Biochemist: The target is an HPt domain-containing protein from Sphingorhabdus: MKYDHDQLLMVRAELGELIEALAMTAYDANPLQFLMRLEQVRETAARHGLTAISEIAATFEAALQRFGAQGSRAVTDSFLSIMGDAVGIAHLHPAASEALLASVAIRLGG

The starting design is a 64-residue minibinder: MAATRAGRRRARRELRELLLEAFAFFRREASKIFERRFGMSPAEVRRLADRSARPFREEIRALD

The two are predicted to dock like this:
Amino acid sequence: MKYDHDQLLMVRAELGELIEALAMTAYDANPLQFLMRLEQVRETAARHGLTAISEIAATFEAALQRFGAQGSRAVTDSFLSIMGDAVGIAHLHPAASEALLASVAIRLGG
Amino acid sequence: MAATRAGRRRARRELRELLLEAFAFFRREASKIFERRFGMSPAEVRRLADRSARPFREEIRALD
């Protein structure tokens, strides 16, 4: 199914809310809920063809599995930061957001 | 075991090594994704990855 401009904006808003909920979850305190919410981000992004975001989420899962017990704070803070950039929170970093928007605009359906 | 001086030094060394490995993993993977999927220049990717890796650097410094 091709996405028009309004549908893409709604998907970005949905992902933004999921990422915000993830960021409010402390991995150290509740690793299972954190991983559940992270998988929800990955699956939602993959379902809508937002490949960069799904790749970041999958890499984040791999990092937590590999480094999570002792390195989880640095891993979570760093990956959440780039995931937020990838969703196109344009108002924070215009130059990086322009690259993100150009990449997203290349998708099918325009 | 972690209570001994030698045990604390070993644990700190092992954590530093793990954080350096995680930093390398993060920098490599983030750079690949942003360059490939977002078309960012190598300079832009380096700046983004270095800024976003600040938590790794802060935790590594705290171990010194």
């Amino acid at each position: 199914m091709k996405y028009d401009h309004d549908q893409l904006l709604m998907v970005r808003a949905e992902l933004g809310e999921l990422i915000e909920a993830l960021a409010m979850t402390a991995y150290d305190a509740n690793p299972l809920q954190f991983l559940m919410r992270l998988e929800q981000v990955r699956e939602t992004a993959a379902r809508h063809g937002l490949t960069a975001i799904s790749e970041i989420a999958a890499t984040f899962e791999a990092a937590l599995q590999r480094f999570g017990a002792q390195g989880s704070r640095a891993v979570t803070d760093s990956f959440l930061s780039i995931m937020g950039d990838a969703v196109g929170i344009a108002h924070l970093h215009p130059a990086a957001s322009e690259a993100l928007l150009a990449s997203v605009a290349i998708r099918l359906g325009g | 075991m972690a209570a001994t001086r030698a045990g604390r030094r070993r644990a700190r060394r092992e954590l530093r090594e793990l954080l350096l490995e995680a930093f390398a993993f993060f920098r490599r993977e983030a750079s690949k994704i942003f360059e490939r999927r977002f078309g960012m220049s190598p300079a832009e990717v380096r700046r983004l990855a270095d800024r976003s890796a600040r938590p790794f650097r802060e935790e590594i410094r705290a171990l010194d």

How does it sit?

Structural biologist: Every structure and outcome here is a model's prediction, not a measurement. Two binder helices lie against the target. The first sets F25, F26, I33, F34 and F38 on a largely nonpolar surface that includes the target's A52, I56, F67, F79 and I82. The second runs past the target's A74, S78 and D85.

Biochemist: Changes are always in the binder, their contact partners in the target, and the best design so far is the incumbent. Take F26S+E29G+F38L. F26 touches S78, F79 and I82, E29 touches T59, and F38 touches A52 and A86. Does this damage binding?

Structural biologist: It does; predicted binding suffers badly, and no reliable pose emerges. Shrinking two aromatics probably strips away nonpolar packing, while glycine may loosen the helix.

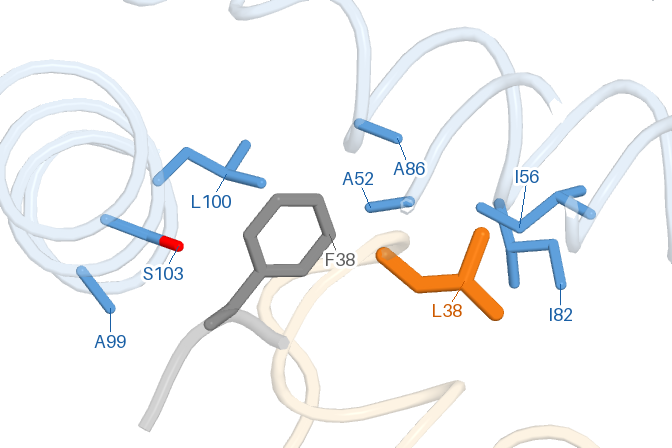
F38L overlaid on the incumbent's pose near target A52 and A86, with the old side chain gray, the new orange and target residues blue. Each close-up shows one of several predicted models, with close polar atoms joined by dashes; the text follows the consensus of the predictions, so the two can differ.

Biochemist: E21 forms a salt bridge with R66 and touches F67, F26 meets F79, and R37 pairs with E55. What do you expect from E21V+F26V+R37M?

Structural biologist: Binding is likely much impaired, and the placement is uncertain. Losing either charge pair or the ring could be responsible.

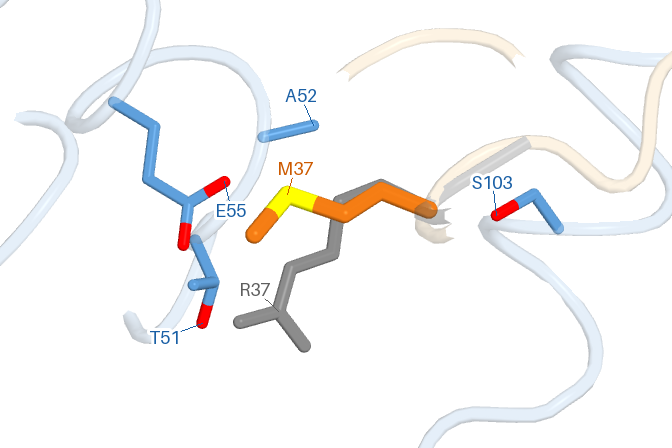
R37M overlaid near target T51, A52 and E55.

Biochemist: A22 and F25 both rest on F67, and F26 on F79. Does A22K+F25Q+F26L raise binding?

Structural biologist: No, predicted binding falls sharply, with no settled pose. Lysine and glutamine plausibly suit this nonpolar patch poorly, though leucine may contribute too.

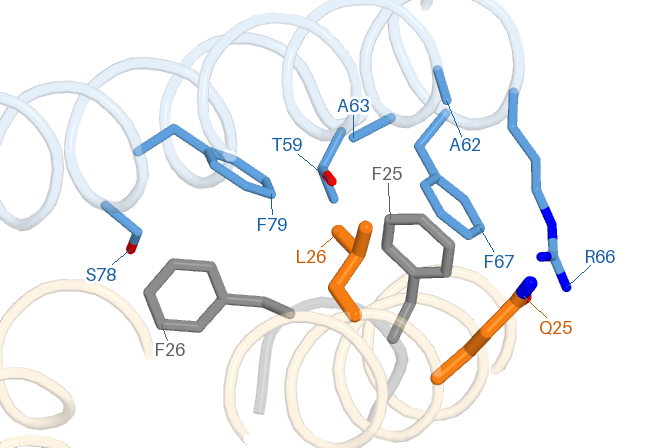
F26L and F25Q overlaid near target T59, F67 and F79.

Biochemist: R51 pairs with D85, and F56 covers A74, V75 and S78. Is R51S+F56N a poorer binder?

Structural biologist: Yes, far poorer in the prediction, and hard to place. The second helix presumably loses both a salt bridge and a nonpolar anchor.

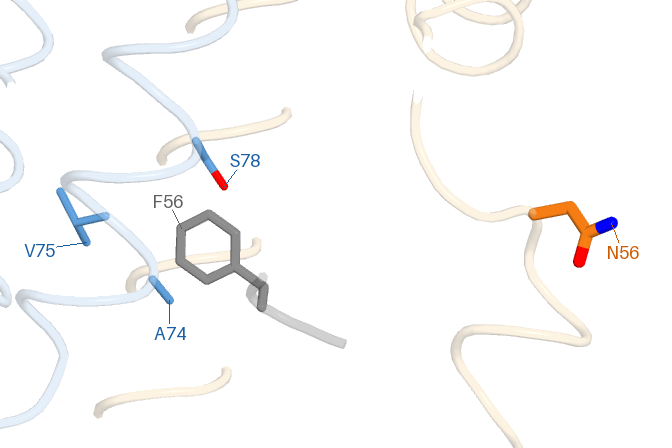
F56N overlaid near target A74, V75 and S78.

Biochemist: R37 lies against T51 and A52 while pairing with E55. Would I regret ordering R37V?

Structural biologist: Probably; modelled binding gets much worse. Valine keeps only the A52 contact. Giving up the others with nothing in return may be the cost.

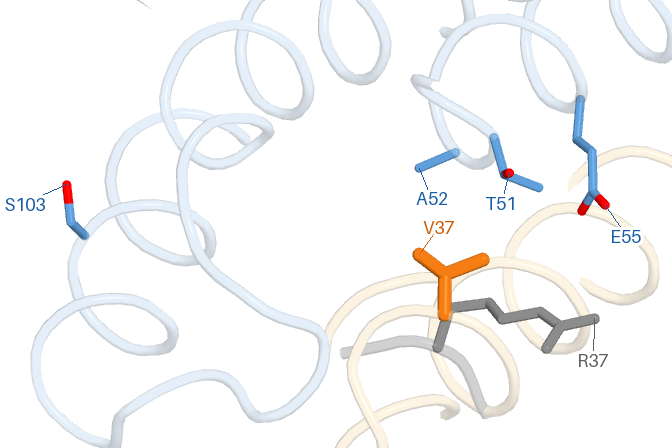
R37V beside target T51, A52 and E55.

Biochemist: F38 sits on A52 and A86, and P55 on A74 and D77. Would F38A+P55L give me a better binder?

Structural biologist: No, a much worse one is predicted, without a dependable pose. Alanine may leave a gap where the ring sits, but neither change is isolated.

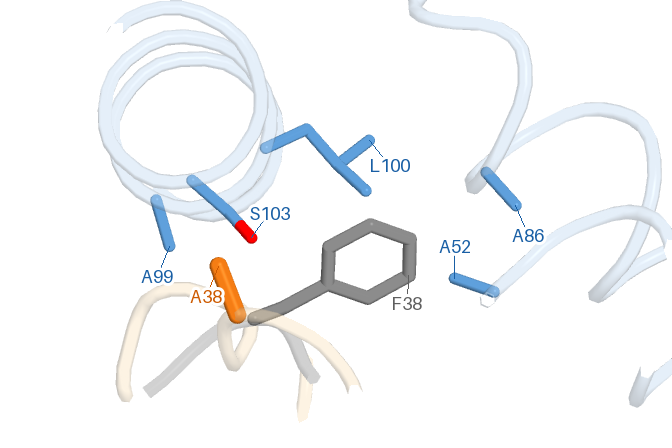
F38A overlaid near target A52 and A86.

Biochemist: Does F56T alone, replacing the ring over A74, V75 and S78, damage binding?

Structural biologist: It does; computed binding suffers severely, and the pose is unresolved. Threonine is probably too small and polar to cover that patch.

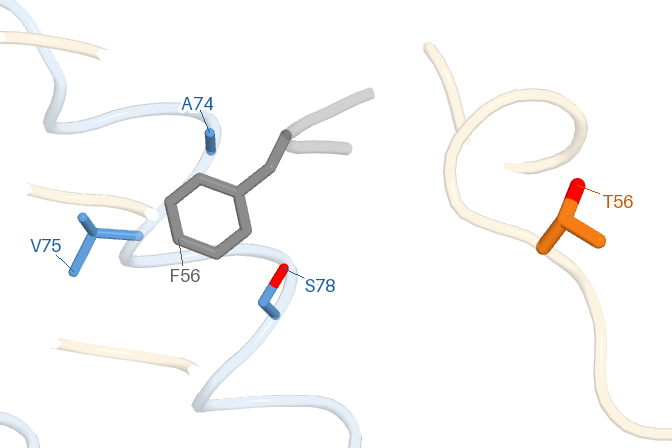
F56T overlaid near target A74, V75 and S78.

Biochemist: E44, on the second helix, has no lasting target contact. What is expected of E44A?

Structural biologist: Binding is likely improved, so this candidate becomes the incumbent. Alanine has no lasting contact either, so contacts don't explain it. It might stabilize the helix.

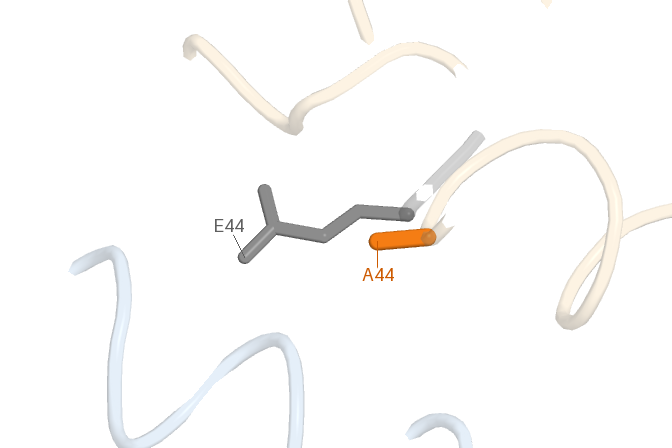
E44A, with no target residue close enough to draw.

Biochemist: F26 nestles against S78, F79 and I82, while I60 has no regular partner. Does F26M+I60L raise binding?

Structural biologist: It doesn't; predicted binding drops. Methionine keeps F79 and I82 but loses S78, and despite gains elsewhere, binder E59 loses its hydrogen bond to the A74 backbone. A rigid ring may fill the site better.

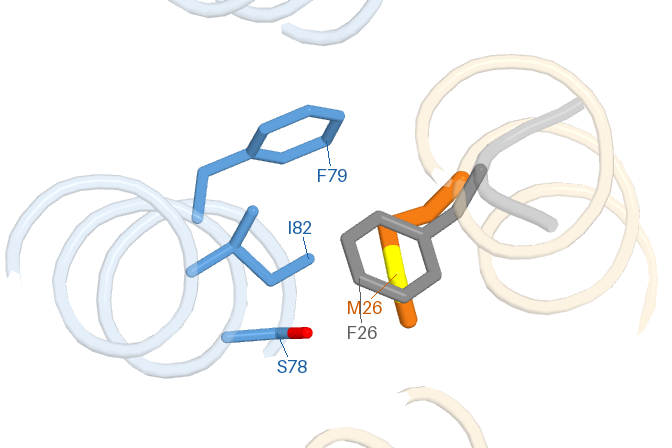
F26M beside target S78, F79 and I82.

Biochemist: E21 meets R66 and F67, I33 meets A52, E55 and I56, and F56 covers V75. Is E21Y+I33Y+F56H poorer?

Structural biologist: Yes, it is predicted to be far poorer, with no trustworthy pose. The tyrosines may crowd the interface, and histidine is another more polar substitute for F56.

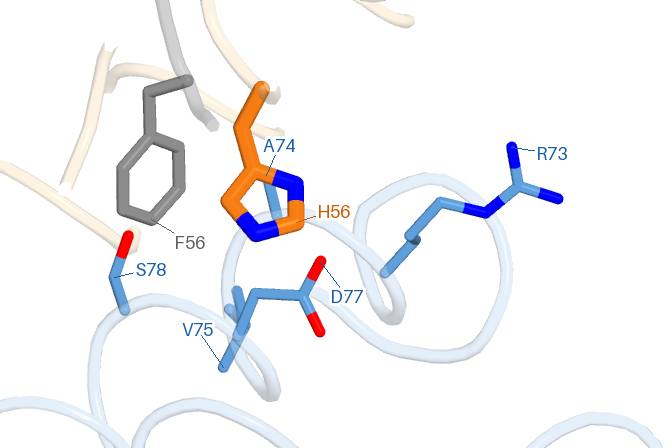
F56H overlaid near target A74, V75 and S78.

Biochemist: A24 has no stable contact, R37 pairs with E55, and A53 grazes S78. Would I regret A24E+R37Y+A53P?

Structural biologist: Probably; expected binding is much worse, and the placement is unclear. Proline could disrupt the second helix, though the other changes may share the blame.

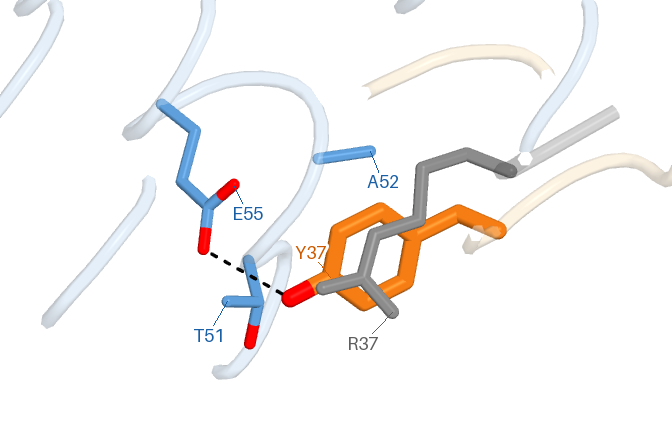
R37Y near target T51, A52 and E55.

Biochemist: L19 only brushes G71 and A74. Would L19Q give me a better binder?

Structural biologist: No, a far worse one by prediction. Glutamine just reaches Q70, while binder P55 loses A74 and D77, and F56 loses S78. Leucine on the first helix may therefore help position the second.

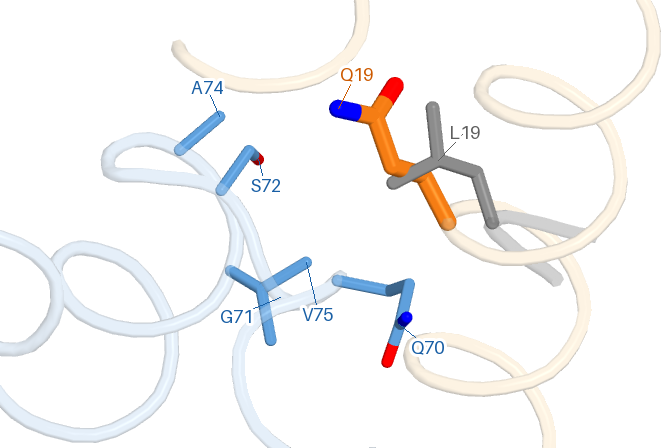
L19Q near target Q70, G71 and A74.

Biochemist: L18 lies on F67 and Q70, A30 scarcely reaches I82, and R37 pairs with E55. Does L18N+A30M+R37G damage binding?

Structural biologist: It doesn't; predicted binding improves, and all three changes carry forward. N18 keeps both contacts and hydrogen-bonds to the backbones of F67 and Q70. M30 reaches I56, T59, F79 and I82, while G37 only skims A52. The new bonds and nonpolar packing plausibly outweigh the lost salt bridges to E55 and R66, but no single change can be credited.

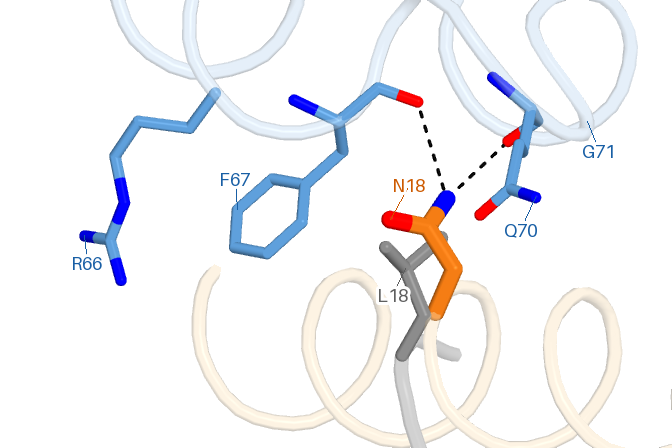
L18N beside target F67 and Q70.

Biochemist: M40, in the loop, grazes I89, and A44 has no steady partner. What is the outlook for M40I+A44K?

Structural biologist: Binding is likely much impaired. I40 rests on L101 and K44 brushes A102, but binder L48 loses I82. A branched side chain might strain the loop; the contacts alone don't explain so large a drop.

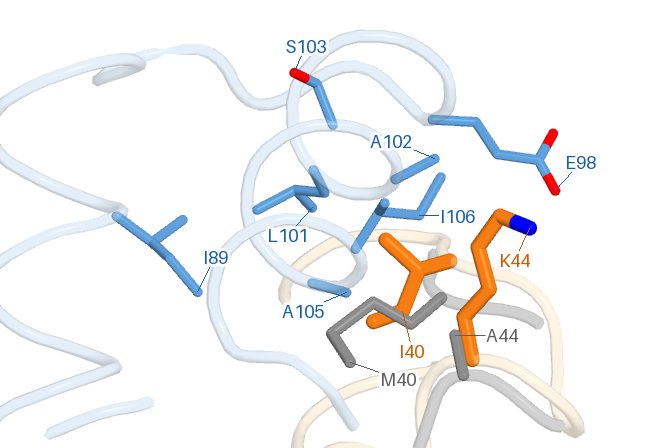
M40I and A44K near target I89, L101 and A102.

Biochemist: F26 still meets S78, F79 and I82, and R47 has no consistent contact. Does F26W+R47Q raise binding?

Structural biologist: No, it lowers predicted binding. Tryptophan keeps those partners and Q47 grazes G109. Binder S52 gains a hydrogen bond to S81, but L48 loses I82. The larger ring may disturb nearby packing.

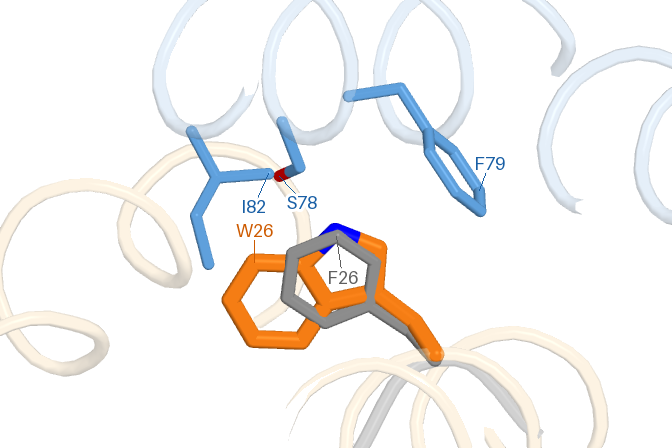
F26W beside target S78, F79 and I82.

Biochemist: A22 faces F67, and F34 lies on I56, I82 and A86. Is A22I+F34Y poorer?

Structural biologist: Yes, much poorer as modelled, with no clear pose. These snug nonpolar sites may lack room for extra bulk or a hydroxyl.

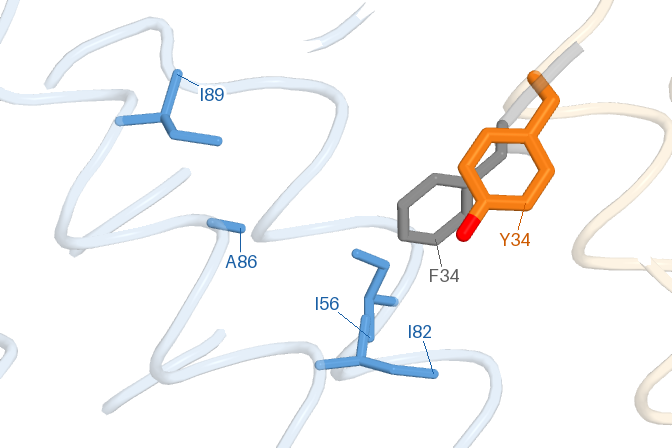
F34Y near target I56, I82 and A86.

Biochemist: E21 touches F67, F25 spans T59, A63 and F67, and P55 meets A74 and D77. Would I regret E21D+F25Y+P55I?

Structural biologist: Probably; computed binding gets far worse. D21 and Y25 keep those partners, but I55 loses D77, and binder S52 loses I82 and its backbone hydrogen bond to S78. The second helix may be seated less well.

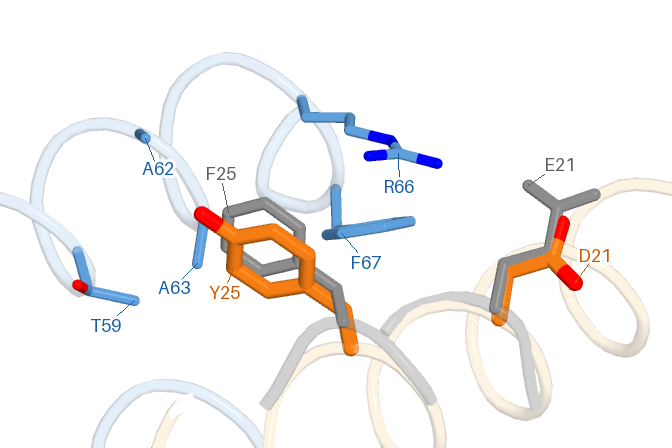
F25Y and E21D near target T59, A63 and F67.

Biochemist: F23 has no stable contact, while S52 touches I82 and bonds through its backbone to S78. Would F23M+S52N give me a better binder?

Structural biologist: Yes, a better one is predicted, and it becomes the incumbent. N52 keeps the S78 bond and adds hydrogen bonds to S81, D85 and the I82 backbone. Its amide, both donor and acceptor, seems suited to this polar edge. M23 has no steady contact but could help indirectly.

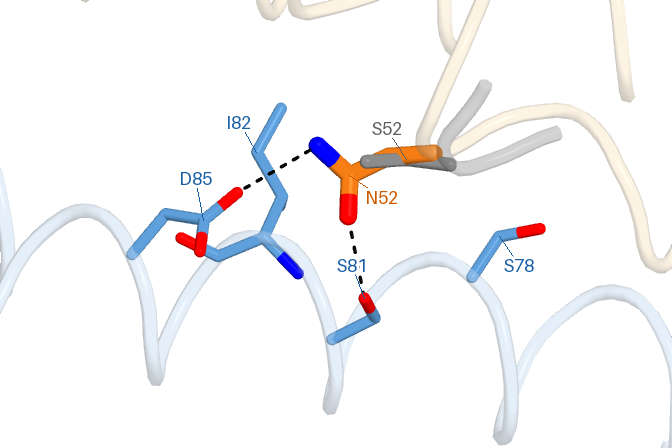
S52N beside target S78, S81, I82 and D85.

Biochemist: Which design comes out best overall?

Structural biologist: The one carrying L18N+F23M+A30M+R37G+E44A+S52N, predicted to bind far better than the start, with a confidently modelled interface: MAATRAGRRRARRELRENLLEAMAFFRREMSKIFERGFGMSPAAVRRLADRNARPFREEIRALD

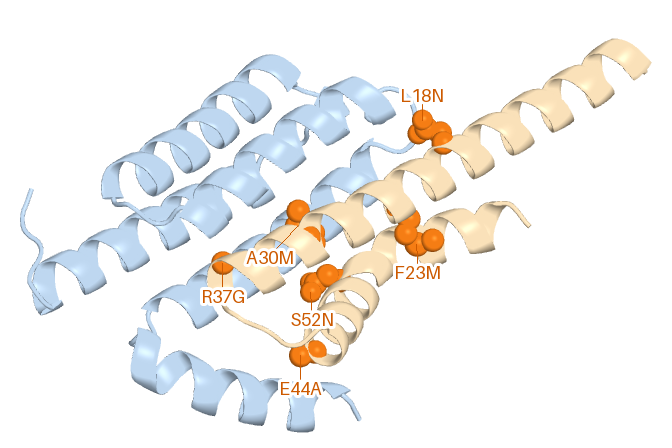
The final complex, with the target pale blue, the binder pale orange and side chains that differ from the start as orange spheres.

Biochemist: So what does this target want from a binder?

Structural biologist: The predictions favor a nonpolar center with hydrogen bonds at its edges. On the binder's first helix, that means phenylalanines at 25, 26, 34 and 38, with M30 and I33, covering the target around I56, F67, F79 and I82. On the second, it means F56 over target A74, V75 and S78, apparently supported by binder L19.

At the edges, the favored design has asparagines at 18 and 52, bonding to the target's backbone and, from 52, to S81 and D85. Binder R36 and R51 pair with E55 and D85.

The predictions disfavor polar replacements at 19 and 56, and giving up R37's contacts without compensation. Less certainly, since those changes come in groups, they disfavor replacing the first helix's interface phenylalanines, enlarging A22, replacing P55 or putting proline at 53.